Residue swaps in a nanobody against HypA

The target is the bacterial hydrogenase maturation factor HypA, and the binder is a nanobody. Residues are numbered sequentially along each chain.

Target sequence: MHEVHIVRELVSKIDREAAAQGARRVTRVHLKFNPLTSHDGEHVQFCFDIVKGESRLLKEAALALTEIPPLVRCRKCGHEFKAHELPDICPQCDSVDLQPVHSTDMTVEGFDIEQ

Starting nanobody sequence: QVQLVESGGGLVQAGGSLRLSCAVSGRTSSINLMGWFRQAPGKEREFVATISRLGLFPLYADSVKGRFTISRDTAKNMVFLQMNSLKIEDTALYYCAVGAGRRYRPFDEQDTFDYWGQGTQVTVSS

Modelled complex:
Amino acid sequence: MHEVHIVRELVSKIDREAAAQGARRVTRVHLKFNPLTSHDGEHVQFCFDIVKGESRLLKEAALALTEIPPLVRCRKCGHEFKAHELPDICPQCDSVDLQPVHSTDMTVEGFDIEQ
Amino acid sequence: QVQLVESGGGLVQAGGSLRLSCAVSGRTSSINLMGWFRQAPGKEREFVATISRLGLFPLYADSVKGRFTISRDTAKNMVFLQMNSLKIEDTALYYCAVGAGRRYRPFDEQDTFDYWGQGTQVTVSS
């Protein structure tokens, strides 16, 4: 549910941008996602494969998906680091009291078009 | 065919702000990607920020995220970089670049950009 709305918005934005660039179609979308937002790659891929059919330009696009370890800050000692999994522990003080820094759900890194 | 003129660089104290501008002229109708790169002495040129034709996909290097904002004025063919909370390590020659190619991988790929300005110096002092 949550992911479907996010993916639909991304597909709509890519469609608009690609159309403005004179694209005949979009062949690949490069997307990074934040695993801290409870998304997994299989679910994101599934949503994209369904939603892309709503766009004439993206209906045959492939998804190139990359997982990004998010930046977190330890609330106990202030150390900032890239979390590898959740829950994670602060490498400096072993606290589990962590907060996300600049957390984003998904980021479009780019897309490939045919003109 | 495309000319780029950067401005707005200078000397500023750490914690301060600067706004860079890039005026794009010539055959601009095919420009689909605009961005900023920087090169510090003894280092390779690195990505700072890019923005797509409609402005729907602004992207930033991790080192500047939350401090720098890229924007554009489509009517005037200008690209801007607002730099806040400047750090000594932001000292570099800043280049405006634009891409007129048919493929978009705006991040890490200097090859995506077809035209480059000569750069404007930003120096951050303590």

Every structure and every binding effect described here is a computational prediction, not a measurement.

The first candidate carries one swap in CDR3 of the nanobody, Pro106Gly. Our model suggests that it leaves recognition of the target about the same, so the working design stays as it is. Pro106 packs against Glu109 of the target, while Gly106 hardly meets it. The neighbouring binder residue Phe107 gains a backbone-to-backbone hydrogen bond with that same Glu109, and Leu59 in CDR2 loses its packing there. The gain and the losses may roughly cancel.

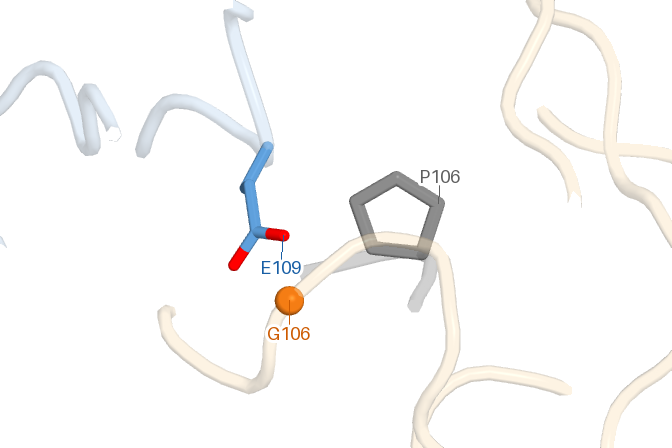
Pro106Gly, with the old binder laid onto the new pose: old side chain gray, new one orange, target residue Glu109 blue. In every panel, a dashed line is a polar contact in that particular model; a bond that most other predictions lack is treated as absent in the text.

Next comes Arg105Glu, also in CDR3. So here's the deal with this candidate: it is predicted to bind the target far worse, and it is dropped. Arg105 packs on the target's His30 in the working design, but with Glu105 the model finds no dependable placement. The swap turns a positive charge negative, which probably suits this area poorly, since the target's acidic Asp112 is close by.

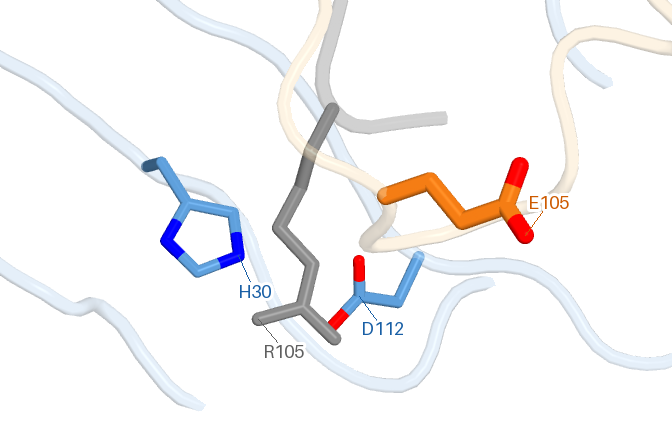
Arg105Glu, with the variant laid onto the earlier design's pose, beside target residues His30 and Asp112.

The Arg102Ser swap, again in CDR3, is predicted to spare affinity for the target: the candidate ranks level with the working design and is not carried forward. Arg102 only grazes the target's Ile113, whereas Ser102 packs on Gln115. Phe107 gains its backbone bond with the target's Glu109 and Leu59 loses its packing there, as with Pro106Gly. An arginine with so little contact probably has little to lose.

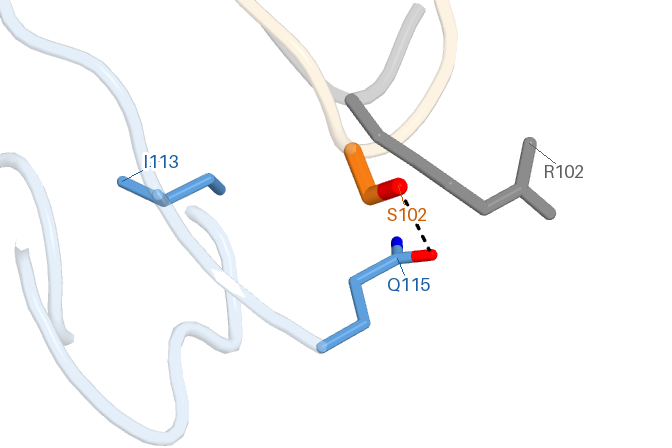
Arg102Ser, beside target residues Ile113 and Gln115.

A double candidate follows, Ser52Thr/Tyr104Gln, with one swap in CDR2 and one in CDR3. Our model suggests that the pair enhances recognition of the target, and it becomes the working design. Thr52 keeps the hydrogen bond and packing that Ser52 has with the target's Glu17. Tyr104 skims Gly110, Phe111 and Asp112 of the target, while Gln104 packs firmly on Asp112, perhaps because a polar side chain suits an acidic neighbour. The Phe107 and Leu59 changes appear here too, but they also accompany neutral swaps, so they hardly explain the gain. Neither swap can be credited alone.

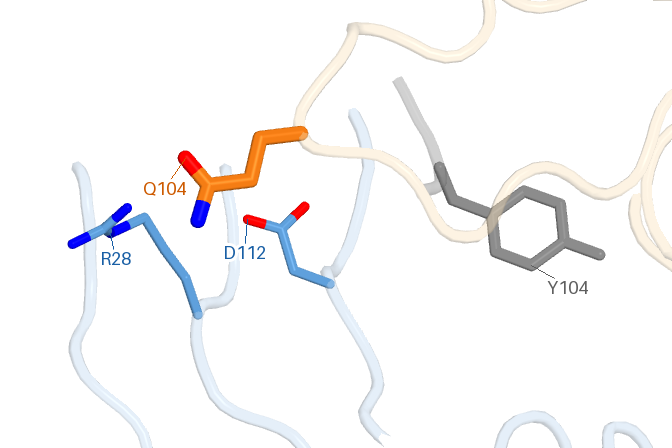
Tyr104Gln, with the old binder laid onto the new pose, beside target residues Arg28 and Asp112.

Phe57Leu alters the middle of CDR2. Here's how this candidate fares: it is predicted to bind the target better, and it becomes the working design. Leu57 touches the same target residues as Phe57, namely Lys13, Ile14, Glu17, Val108 and Phe111. Gly55 gains a backbone hydrogen bond to Glu17, while Arg53 stops packing on Gln21 and Pro106 loses its firm contact with Glu109. The likely reading is that this largely greasy pocket wants a hydrophobic side chain, and that the smaller leucine fits it more easily.

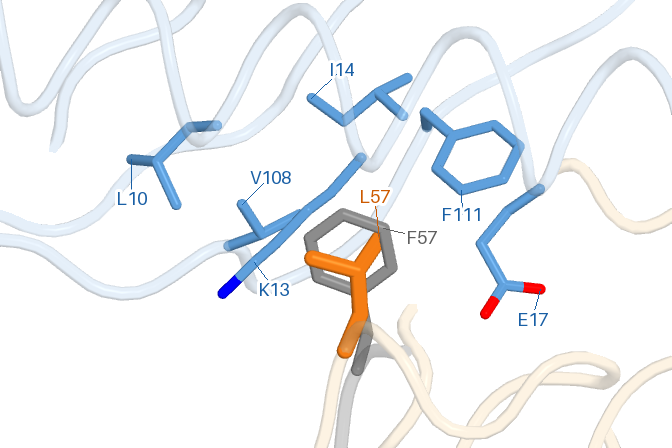
Phe57Leu, beside target residues Leu10, Lys13, Ile14, Glu17, Val108 and Phe111.

The Arg53Lys/Arg105Leu pair joins a CDR2 swap to a CDR3 swap. Together they are predicted to spare affinity for the target, and the working design is kept. Lys53 retains both the backbone hydrogen bond to Glu17 and the packing on Ala20 of the target. Arg105 now only brushes Asp112, and Leu105 makes no lasting contact at all. Binder residue Asp62 picks up a salt bridge with the target's Lys82. Since an uncharged residue is tolerated at 105, the trouble with Glu105 is more likely its negative charge than the loss of a positive one.

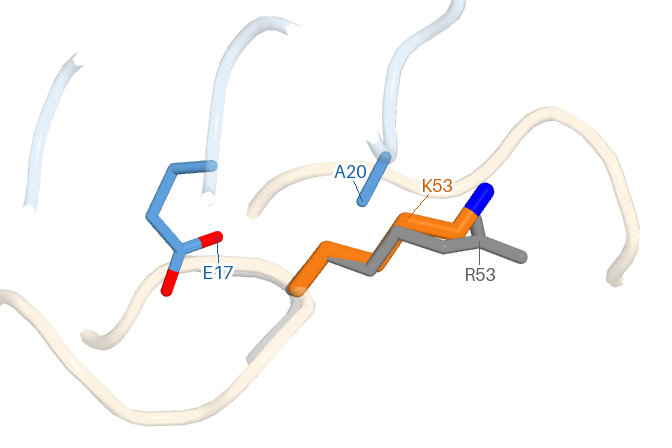
Arg53Lys, beside target residues Glu17 and Ala20.

Arg53Lys returns in the next candidate, now paired with another CDR2 swap: Arg53Lys/Leu54Phe. Our model suggests that this pair badly hinders recognition of the target, and it is set aside. Leu54 packs on Arg16, Glu17 and Ala20 and has a backbone hydrogen bond to Glu17; in the variant, neither swapped residue can be placed reliably. Lys53 is tolerated in the previous candidate, so suspicion falls on Phe54, whose bulky ring may not fit where leucine does.

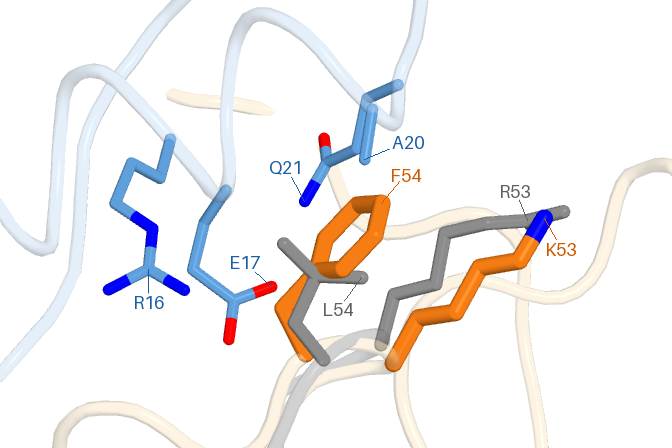
Arg53Lys/Leu54Phe, with the variant laid onto the earlier design's pose, beside target residues Arg16, Glu17, Ala20 and Gln21.

Thr52Val/Leu57Ser changes two CDR2 residues that both face the target's Glu17. The outlook for this candidate is that it binds the target far worse, so the working design stands. No trustworthy pose emerges. Valine cannot make the side-chain hydrogen bond that Thr52 has with Glu17, and serine is too small and polar to replace Leu57 in its greasy pocket. Either loss could matter, and the pair does not separate them.

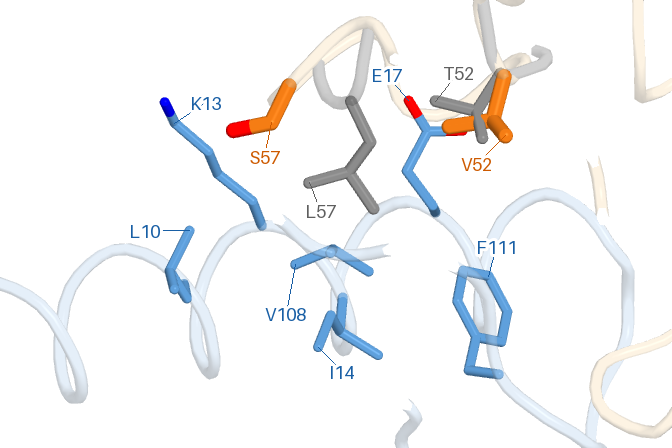
Thr52Val/Leu57Ser, with the variant laid onto the earlier design's pose, beside target residues Leu10, Lys13, Ile14, Glu17, Val108 and Phe111.

Leu56Pro is a single swap in the same loop. It is predicted to compromise affinity for the target severely, and it is not kept. Leu56 packs on the target's Lys13, Arg16 and Glu17 and adds a backbone hydrogen bond to Glu17. With Pro56, the model no longer settles on a binding arrangement. Proline is rigid and lacks leucine's longer side chain, so both the loop's shape and its packing probably suffer.

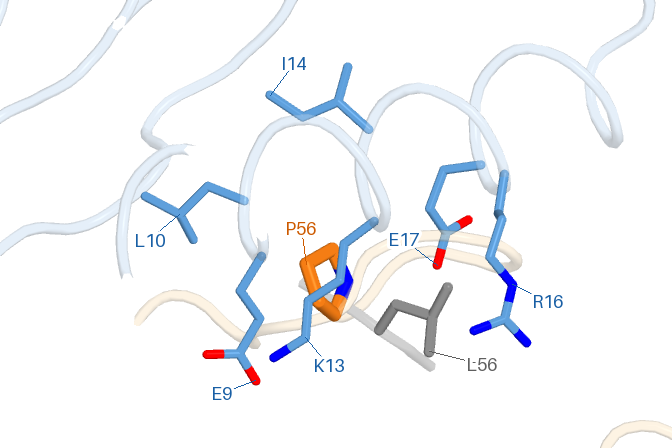
Leu56Pro, with the variant laid onto the earlier design's pose, beside target residues Glu9, Leu10, Lys13, Ile14, Arg16 and Glu17.

Glu109Asp swaps one acid for a shorter one in the nanobody's CDR3. Our model suggests that it does not affect recognition of the target, and the working design is unchanged. Binder residue 109 has no lasting contact with the target before or after, so a mild, charge-preserving swap there has little to disturb.

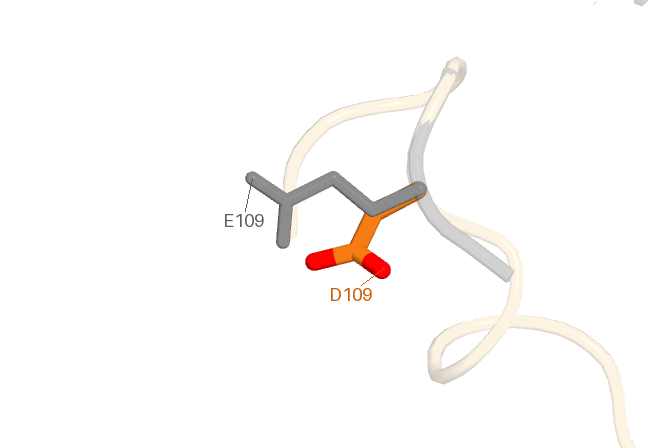
Glu109Asp in the binder, with no target residue close enough to be drawn.

Leu54Asp/Arg103Val combines CDR2 and CDR3. The prospect for this pair is that it binds the target far worse, and it is rejected. The predicted pose is lost. Asp54 would put a negative charge where Leu54 packs beside the target's Glu17, a likely source of repulsion. Arg103 only brushes Asp112 in the working design, so it looks the less likely culprit, though the pair cannot prove that.

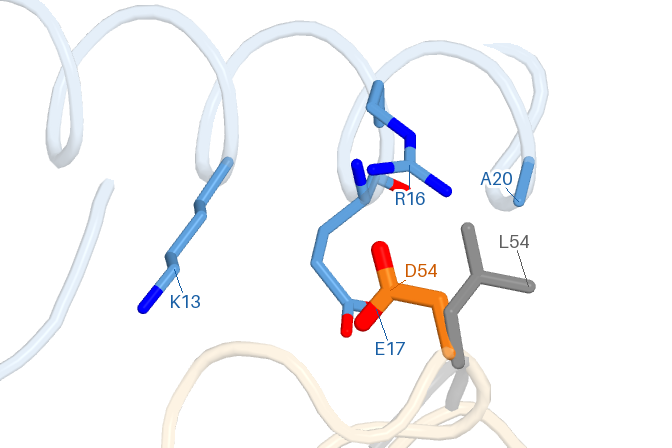
Leu54Asp, with the variant laid onto the earlier design's pose, beside target residues Lys13, Arg16, Glu17 and Ala20.

Leu56Glu returns to a CDR2 position already tried with proline. The swap is predicted to compromise affinity for the target heavily, and the working design remains. Once more no firm pose survives. Lys13 and Arg16 of the target might seem to invite an acid, but Glu17 is there too, and a charged side chain gives up leucine's hydrophobic packing.

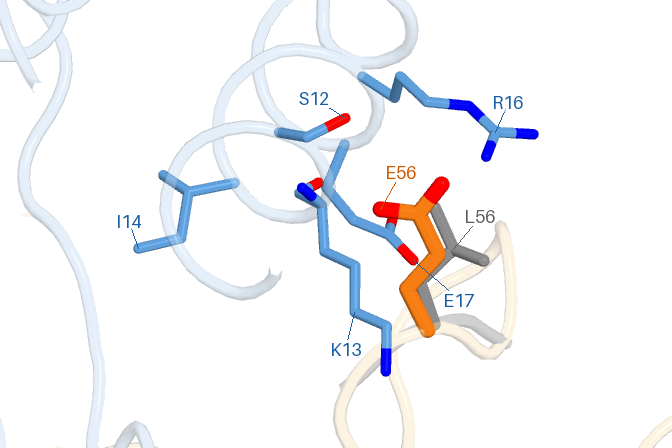
Leu56Glu, with the variant laid onto the earlier design's pose, beside target residues Ser12, Lys13, Ile14, Arg16 and Glu17.

Arg53Gln/Arg102Gln replaces two arginines with neutral, polar glutamines. Our model suggests that the pair leaves recognition of the target about the same, so it is not carried forward. Gln53 keeps the backbone hydrogen bond to Glu17 and the packing on Ala20, and Gln102 grazes Ile113 and Gln115 just as Arg102 does. Neither positive charge appears essential.

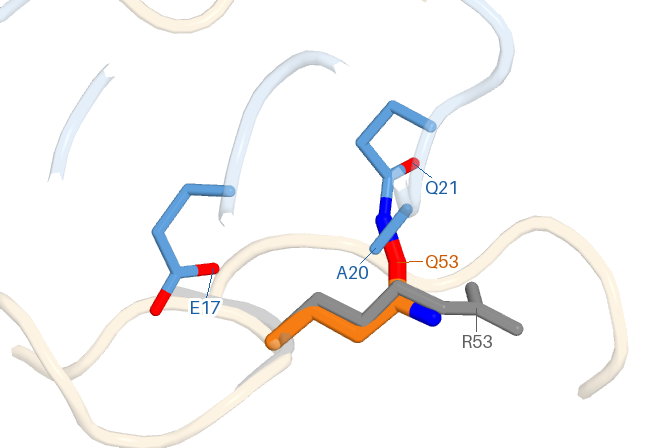
Arg53Gln, beside target residues Glu17, Ala20 and Gln21.

Pro106Leu revisits the CDR3 position where glycine was tried. As for how this candidate does, it is predicted to bind the target better, and it becomes the working design. Pro106 only grazes Glu109, whereas Leu106 packs on the target's His30. Other binder residues gain contacts too: Lys65 forms a salt bridge with Asp105, Arg103 a backbone-to-backbone hydrogen bond with Ile113, and Arg105 a backbone hydrogen bond to Asp112. Leucine's larger, flexible side chain probably reaches a surface that proline misses.

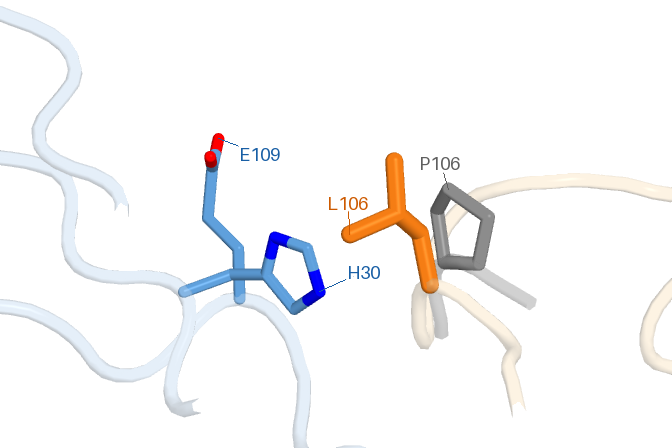
Pro106Leu, beside target residues His30 and Glu109.

Leu54Ile is about as gentle as a swap can be, the same atoms in a different branching. Even so, it is predicted to compromise affinity for the target, and the working design is kept. Ile54 shows the same contacts as Leu54, with Arg16, Glu17 and Ala20, so the contacts do not explain the drop. A slightly poorer fit of the branched side chain is one possibility.

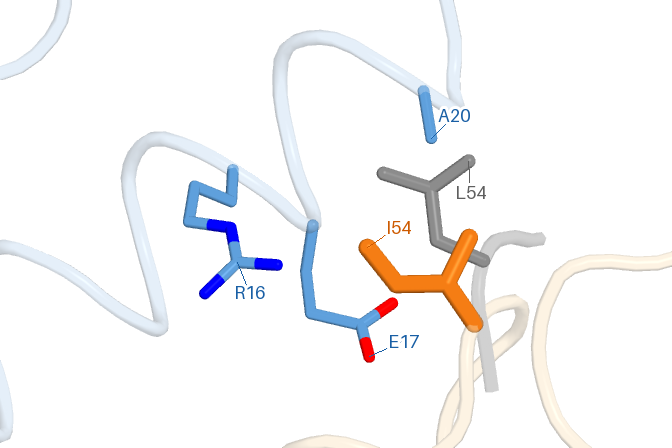
Leu54Ile, beside target residues Arg16, Glu17 and Ala20.

Leu59Thr/Gly101Asp pairs a CDR2 swap with a CDR3 swap. Our model suggests that it hinders recognition of the target, and it is not adopted. Leu59 packs on Thr107, while Thr59 instead uses its side chain to hydrogen-bond the backbone of Val108. Residue 101 grazes Gln115 either way. The salt bridge between the binder's Lys65 and the target's Asp105 disappears, which may contribute, but the two swaps cannot be told apart.

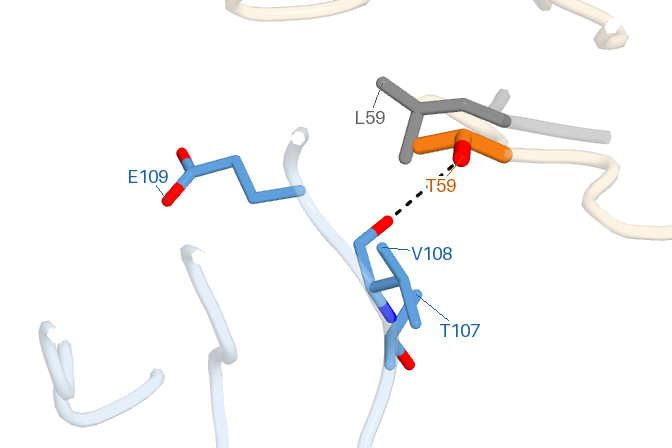
Leu59Thr, beside target residues Thr107, Val108 and Glu109.

Leu56Gln/Leu106His replaces two leucines with polar residues. The forecast for this candidate is that it binds the target far worse, and the working design stays. Neither new residue can be placed with confidence. Gln56 gives up hydrophobic packing on Lys13, Arg16 and Glu17, in line with the failures of proline and glutamate there, but His106 may also share the blame.

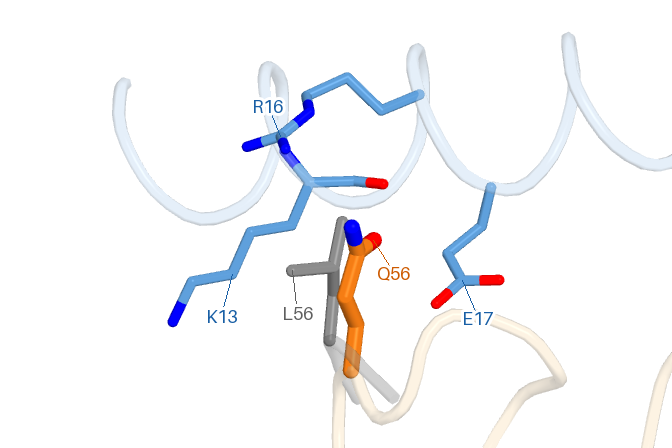
Leu56Gln, with the variant laid onto the earlier design's pose, beside target residues Lys13, Arg16 and Glu17.

The best design overall is therefore the one that takes in Ser52Thr/Tyr104Gln, then Phe57Leu, then Pro106Leu. It is predicted to bind far better than the starting nanobody.

Final nanobody sequence: QVQLVESGGGLVQAGGSLRLSCAVSGRTSSINLMGWFRQAPGKEREFVATITRLGLLPLYADSVKGRFTISRDTAKNMVFLQMNSLKIEDTALYYCAVGAGRRQRLFDEQDTFDYWGQGTQVTVSS

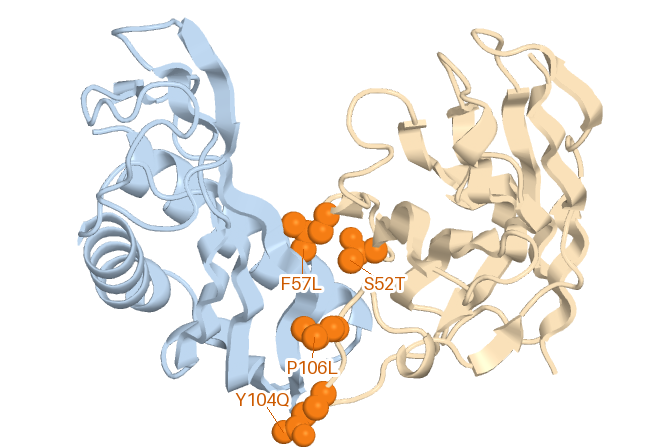
The whole final complex, with the target pale blue, the binder pale orange, and the side chains that differ from the start shown as orange spheres.

What does this target want from a binder? The predictions favor a CDR2 loop that sits against the helix residues Lys13, Arg16, Glu17 and Ala20. Leucine is the best choice tried at positions 54, 56 and 57. At 56, proline and glutamate each fail alone, and glutamine fails in a pair. At 54, even isoleucine costs something, and phenylalanine and aspartate fail in pairs. At 57, leucine is preferred to phenylalanine, while serine is doubtful because it was tried only alongside Thr52Val. Position 52 seems to suit a small side chain that can hydrogen-bond Glu17, though no swap there was tested alone. Position 53 is forgiving, since its main bond comes from the backbone.

In CDR3, the predictions favor leucine at 106, against His30, and advise against a negative charge at 105. Glutamine at 104, near Asp112, is promising but unproven on its own. Positions 102 and 109 tolerate the changes tried, so they offer room to adjust other properties. Leucine at 59 and glycine at 101 are best left alone until their swaps are separated. One spot remains to explore: the binder's Asp108 lies close to the target's Glu109, and two like charges there are unlikely to help.